# Shaping a nanobody against a biotin carboxyl carrier protein

Target, the acetyl-CoA carboxylase biotin carboxyl carrier protein of Ralstonia solanacearum: GGALPPPAAWAAAAVQQSSQSQTQPQPVAAAPQQRELLAPMFGVVHLRPAPGEPVFVQPGQTVQAGQTVCVIEAMKVFNAVVAEHDGTVEAVLVESGTEVEAGQPLFRFA

Starting nanobody (VHH): QVQLVETGGGLVQPGGSLRLSCTASGFTFSKRNMTWYRQAPGKQRELVAVILANPNFTNYTDSVRGRFTISRDNTKNMVYLQMNSLKPEDTAVYYCNVQGDDSWGQGTQVTVSS

The two are predicted to dock like this:
Amino acid sequence: GGALPPPAAWAAAAVQQSSQSQTQPQPVAAAPQQRELLAPMFGVVHLRPAPGEPVFVQPGQTVQAGQTVCVIEAMKVFNAVVAEHDGTVEAVLVESGTEVEAGQPLFRFA
Amino acid sequence: QVQLVETGGGLVQPGGSLRLSCTASGFTFSKRNMTWYRQAPGKQRELVAVILANPNFTNYTDSVRGRFTISRDNTKNMVYLQMNSLKPEDTAVYYCNVQGDDSWGQGTQVTVSS
């Protein structure tokens, strides 16, 4: 209650230590952004080549750099989205037929 | 430099079928995404179908889904549109096009009428 969270030595030192941490709660997980493939543009995501066909990739599947993982449809233009690195798909973060924004995560890789 | 020649149009009764062909030249066909558009009198040109060069992906406007099938033959530099269960509303000039390109052929007239 009334204990001052005083800027006493503790509070000041703790604040300095916190500012050194840059307030990024993610520790040294290296390149966390590189584990997710982000939408390069706004549009509608298509996860399969056509209705009734298998999805381009599924969780557990290993992919190579350059391999198509989905197609984004924007303003009647269709663009393949490819894996940037070799890896294994851990999760698919969107549903086919939904709109996505540029920078929205689409896939997570192990 | 892009040249597109559409053929296969004609007069057909409702419920009939036609297969359109497009011969393409002046670009590396196997690397480009191809589309079919149509334009009815007094209307804006509208996308009908698309087929990507890679991956194997096709898509269609809702009014033709399930009735039309786009396909391509990279060895012949051709794209096709198989049109089944034709309706009077499908009457239009049909054009193939390279996705994102401003070059157009003459198109081929499709007329669905009794």

The site is a largely hydrophobic patch of strands and loops. In the binder's CDR2 loop, Phe57 lies against target His46, Pro49, Val71 and Phe78, with its neighbors covering adjacent surface. CDR3 reaches target Val77 and Phe78, and framework Leu47 meets target Lys76. Numbering is sequential along each chain and follows no antibody scheme.

All structures and binding outcomes here are predictions from modeled complexes, with nothing measured. Each round makes substitutions in the parent sequence, the best binder so far.

## Round 1

What does N56L/F57Q/N59V do?

It ranks far worse, and no reliable pose emerges. Binder Asn56 only grazes the target, while Asn59 rests on target Phe78. Replacing the central Phe57 ring with polar glutamine is a likely cost, though the substitutions cannot be separated.

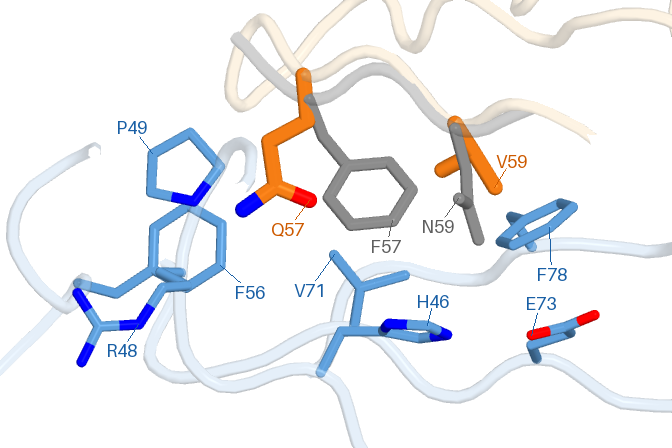
F57Q/N59V overlaid on the parent pose near target His46, Pro49, Val71 and Phe78, with old side chains gray, new ones orange and target residues blue. Only one of the repeated predictions is pictured each time, with dashes for its possible hydrogen bonds; some don't hold up in repeat predictions, and the text doesn't count them.

## Round 2

How does V50I/F57L/N59A fare?

It is predicted to diminish binding sharply, leaving the pose uncertain. All three original residues touch target Phe78. Leucine keeps position 57 hydrophobic but lacks a flat ring, and the other changes may further disturb the fit.

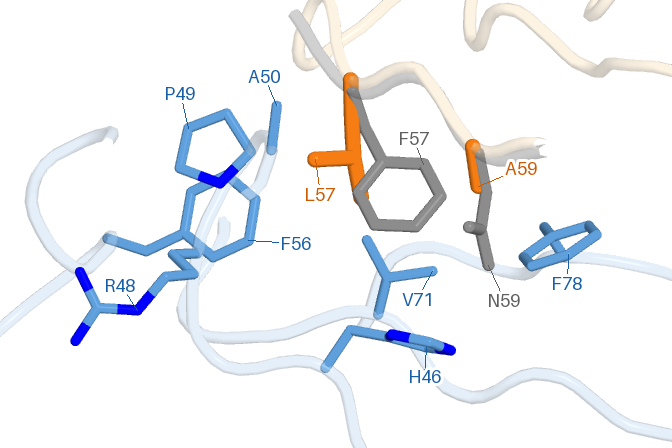
F57L/N59A on the parent pose, with target Pro49, Val71 and Phe78.

## Round 3

What about V50I alone?

This ranks far worse, with no dependable pose. Binder Val50 sits against target Phe78, and isoleucine is just one carbon larger, which suggests little spare room.

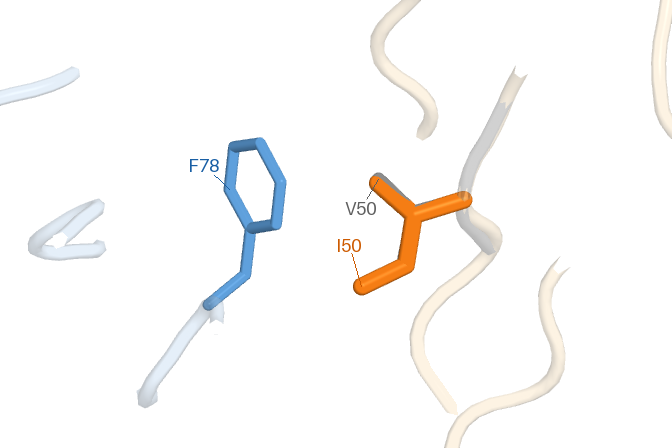
V50I on the parent pose, beside target Phe78.

## Round 4

What follows from N56T/T58N/N59G?

The set is predicted to be very harmful, and the binder's placement becomes unclear. In the parent sequence, Thr58 makes a backbone-to-backbone hydrogen bond with target Pro49. Glycine at 59 removes a side chain that meets target Phe78 and may loosen this stretch.

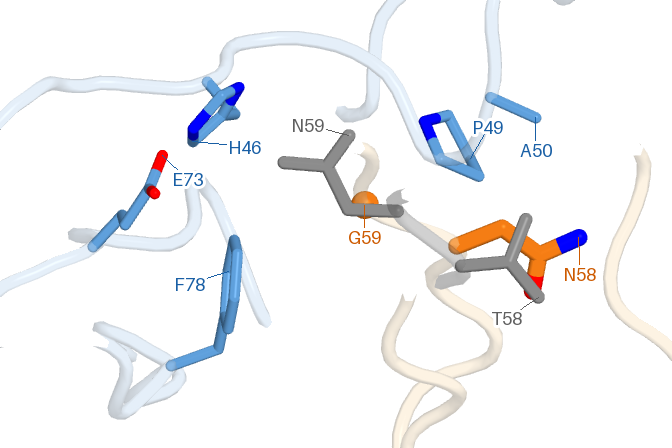
T58N/N59G near target His46, Pro49 and Phe78.

## Round 5

How does N33S/F57W/T58A compare?

It ranks far worse and yields no trustworthy pose. Binder Asn33 only brushes target Phe78, and alanine could in principle keep the backbone bond at 58. Suspicion therefore falls on tryptophan, which may be too bulky for the space Phe57 fills.

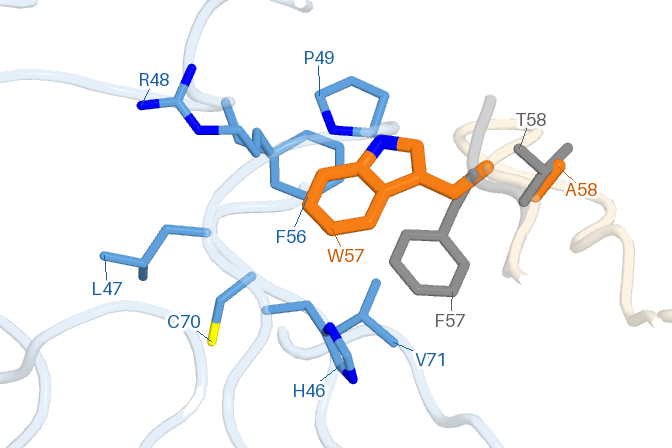
F57W/T58A on the parent pose, with target His46, Pro49 and Val71.

## Round 6

And N33D/F57W/Q99A?

Predicted binding falls steeply, and the pose is unresolved. Binder Gln99 lies against target Val77 and hydrogen-bonds to the Phe78 backbone, a bond alanine's side chain cannot make. The larger ring at 57 or the new charge at 33 could also contribute.

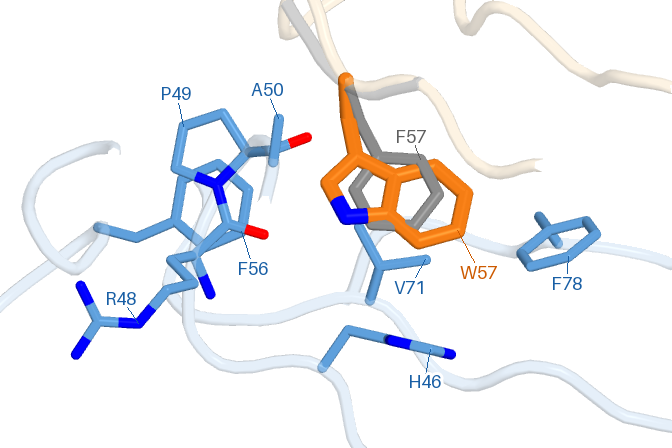
F57W on the parent pose, among target His46, Pro49, Val71 and Phe78.

## Round 7

What does N56I change?

It ranks worse. Like asparagine, isoleucine only skims target Pro49 and Phe56, so the added hydrophobic bulk gains no packing. The contacts do not explain the decline.

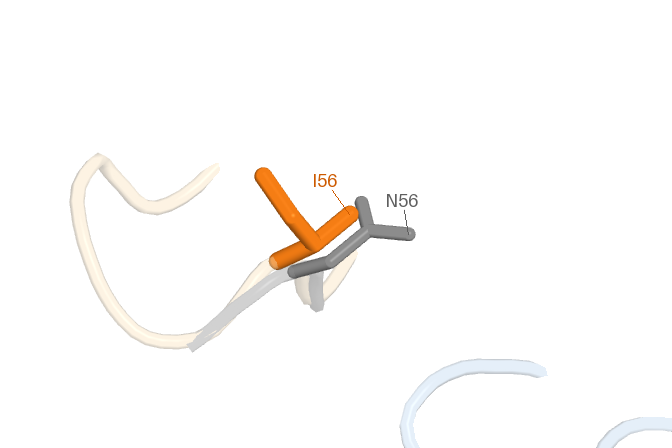
N56I, with no target residue near enough to draw.

## Round 8

What happens with Q99I?

It is predicted to be very harmful, with no convincing pose. Isoleucine might suit target Val77, but its side chain cannot hydrogen-bond to the Phe78 backbone. Losing that bond, or adding a branched shape, probably accounts for the drop.

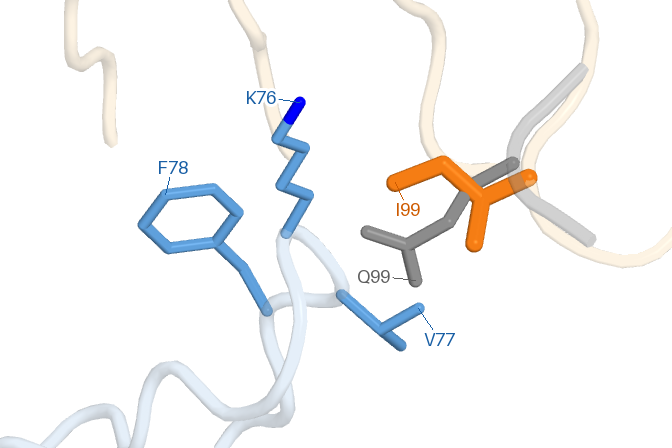
Q99I on the parent pose, beside target Lys76, Val77 and Phe78.

## Round 9

Where does P55I/F57L/Q99H land?

It ranks far worse, and its placement is uncertain. Binder Pro55 nestles against target Phe56, Thr68 and Val71 and probably stiffens CDR2. The Phe57 ring and Gln99 amide go with it, so no single loss can be blamed.

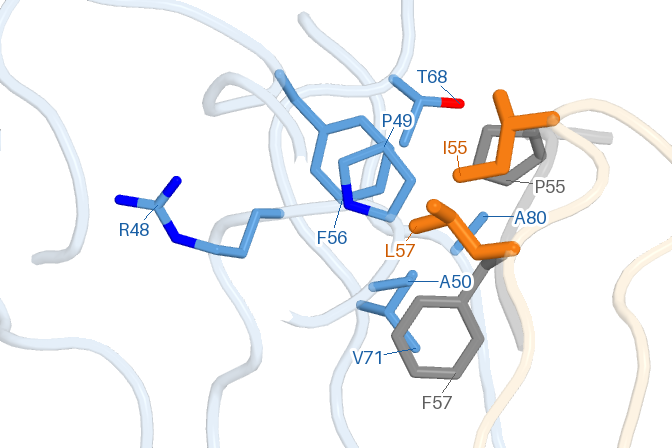
P55I/F57L on the parent pose, near target Pro49, Phe56, Thr68 and Val71.

## Round 10

What comes of L52M/P55Y/N59T?

It is predicted to diminish binding greatly, without a reliable pose. Binder Leu52 and Pro55 both meet target Val71, where longer methionine and bulky tyrosine may fit poorly. Threonine at 59 also alters a partner of target Phe78.

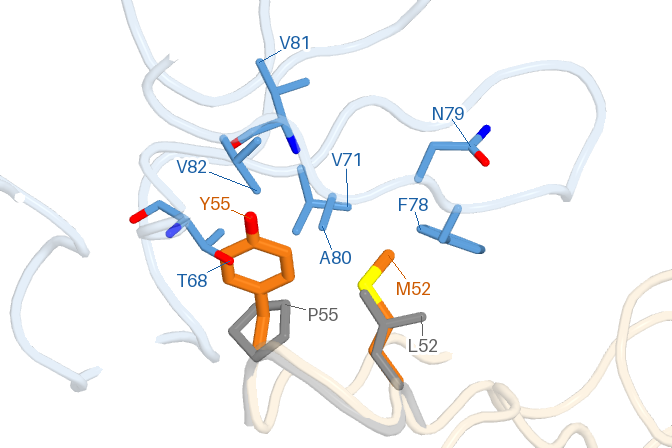
L52M/P55Y on the parent pose, near target Thr68, Val71, Phe78 and Ala80.

## Round 11

How does R32Q fare?

It ranks better and enters the parent sequence. Neither arginine nor glutamine at this CDR1 position keeps a lasting contact with the target. A positive charge is removed, but the contacts do not explain the gain.

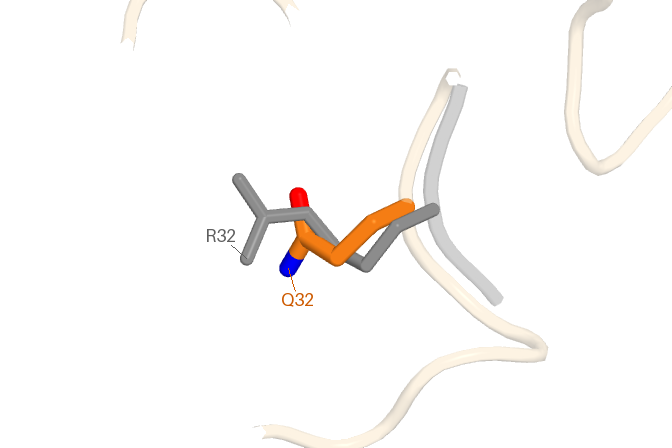
R32Q, with no target residue in drawing range.

## Round 12

What does A53P/T58R/D102N do?

It ranks far worse than the new parent sequence, with no clear pose. Binder Ala53 and Asp102 have no persistent target contacts, and Thr58 bonds to target Pro49 through its backbone. An indirect effect, such as proline reshaping CDR2, is plausible.

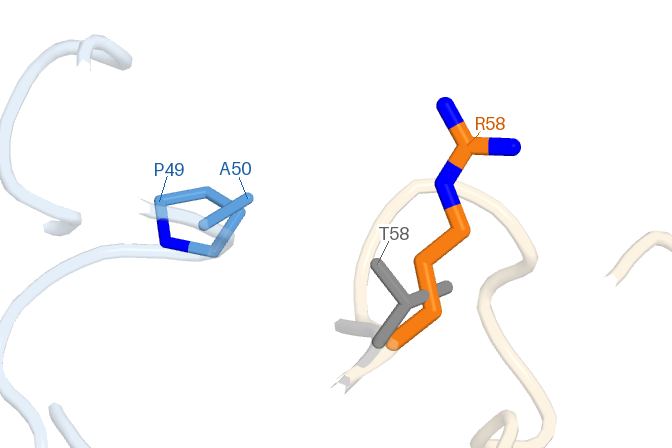
T58R on the parent pose, beside target Pro49 and Ala50.

## Round 13

What about A53P by itself?

It is predicted to be very harmful, and the pose is again uncertain. Since binder Ala53 has no steady partner on the target, proline may act by restricting the loop's backbone. It could be enough to explain round 12.

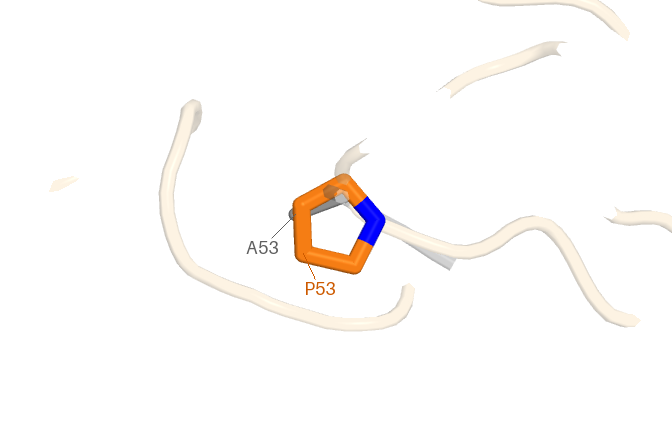
A53P on the parent pose, with no target residue close enough to show.

## Round 14

How does L52D/N56M/T58S compare?

It ranks far worse and cannot be placed with confidence. In this parent sequence, Leu52 contacts target Val71 and Phe78. Burying charged aspartate there is probably costly, although the other substitutions may share the blame.

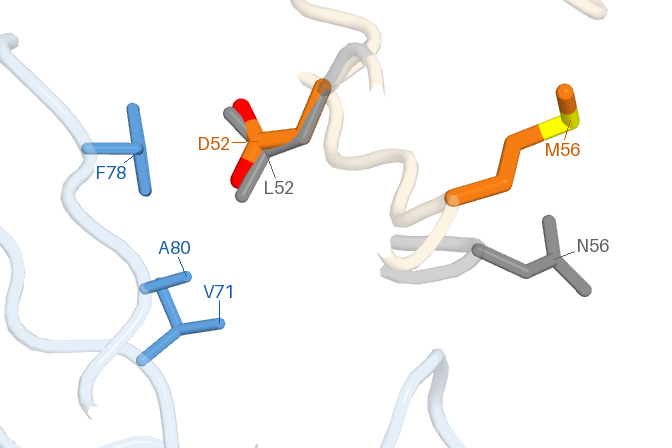
L52D/N56M on the parent pose, near target Val71, Phe78 and Ala80.

## Round 15

What follows from K31S/N54D/T58R?

The set is predicted to boost binding, and all three substitutions are carried forward. Binder Arg58 keeps the backbone bond to target Pro49 and adds a salt bridge to target Glu53. Position 31 still has no stable contact, while 54 loses a faint touch on target Thr68 and keeps one on Ala80. The charge pair is the likeliest benefit, though it is not tested alone.

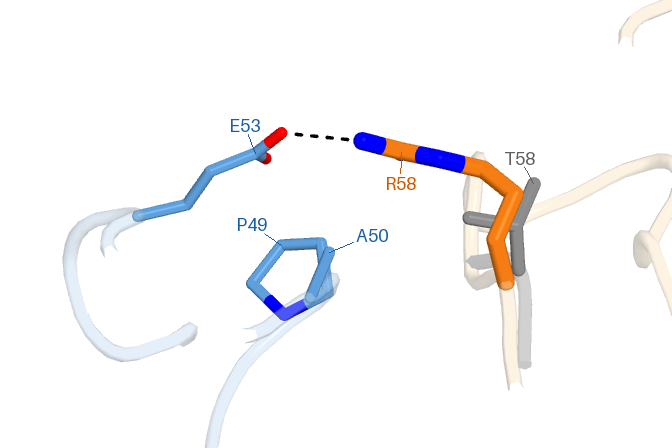
T58R with target Pro49, Ala50 and Glu53.

## Round 16

What does A53P do in this parent sequence?

It ranks far worse, with no dependable pose. Binder Ala53 still holds no lasting target contact, so altered loop shape remains a plausible cause.

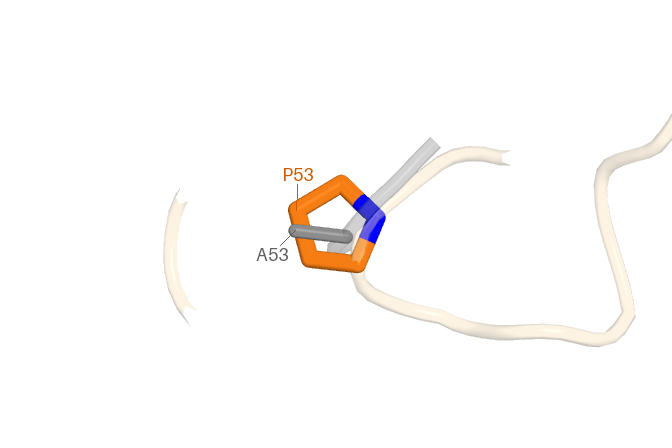
A53P on the updated parent pose, with no target residue near enough to draw.

## Round 17

And F29V/A53P/N56A?

This combination is predicted to be helpful and is kept. Binder positions 29 and 53 make no steady target contact before or after, and Ala56 grazes target Pro49 as asparagine does. The gains appear elsewhere: binder Asn33 hydrogen-bonds to the target Phe78 backbone, Leu52 reaches target Ala80, and Phe57 meets target Phe56.

Because A53P alone is predicted to harm the same parent sequence, its effect depends on its companions. Smaller side chains at 29, 56 or both may let the loops settle around the proline.

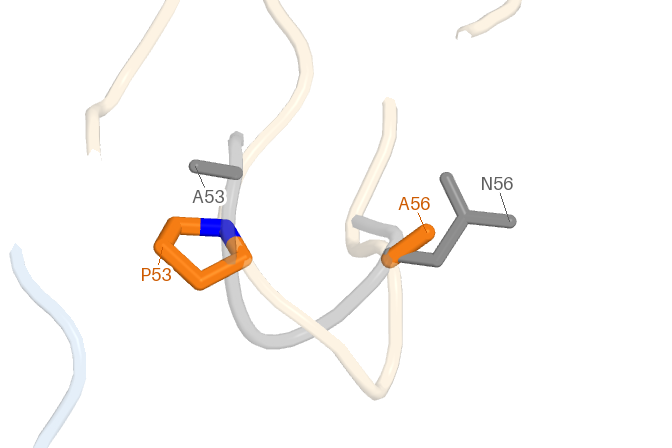
A53P/N56A, with no target residue in drawing range.

## The resulting design

The best design carries F29V/K31S/R32Q/A53P/N54D/N56A/T58R. It ranks far better than the start, and its interface is predicted with confidence.

Its sequence: QVQLVETGGGLVQPGGSLRLSCTASGFTVSSQNMTWYRQAPGKQRELVAVILPDPAFRNYTDSVRGRFTISRDNTKNMVYLQMNSLKPEDTAVYYCNVQGDDSWGQGTQVTVSS

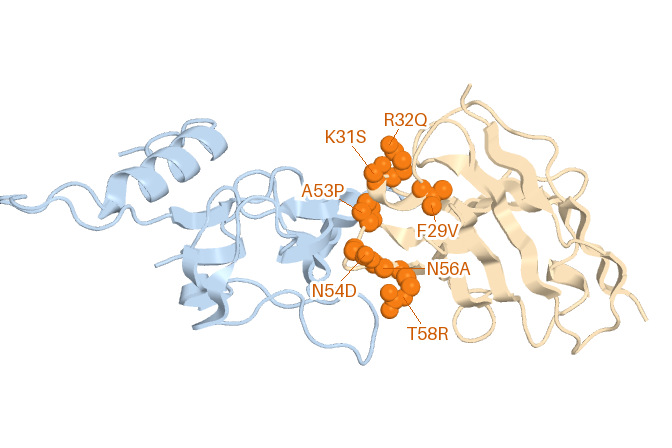
The whole final complex, with the target pale blue, the binder pale orange and side chains that differ from the start as orange spheres.

## What does this target want from a binder?

The predictions favor a closely fitted, hydrophobic CDR2. Binder Phe57 spans target His46, Pro49, Phe56, Val71 and Phe78. Leu52 covers target Val71, Phe78 and Ala80, Pro55 meets target Phe56 and Thr68, and compact Val50 and Asn59 rest on target Phe78. Of these binder positions, only 50 is tested alone, so the other preferences are less certain.

Around that core, the favored polar contacts are hydrogen bonds from binder Asn33 and Gln99 to the target Phe78 backbone, along with an arginine at 58 that bonds backbone to backbone with target Pro49 and pairs with target Glu53.

The predictions disfavor isoleucine at binder positions 50, 56 and 99, and every tested combination that replaces Leu52, Pro55, Phe57 or Asn59. Residues without steady target contacts matter too: glutamine is preferred to arginine at 32, and proline at 53 is favored only alongside F29V/N56A.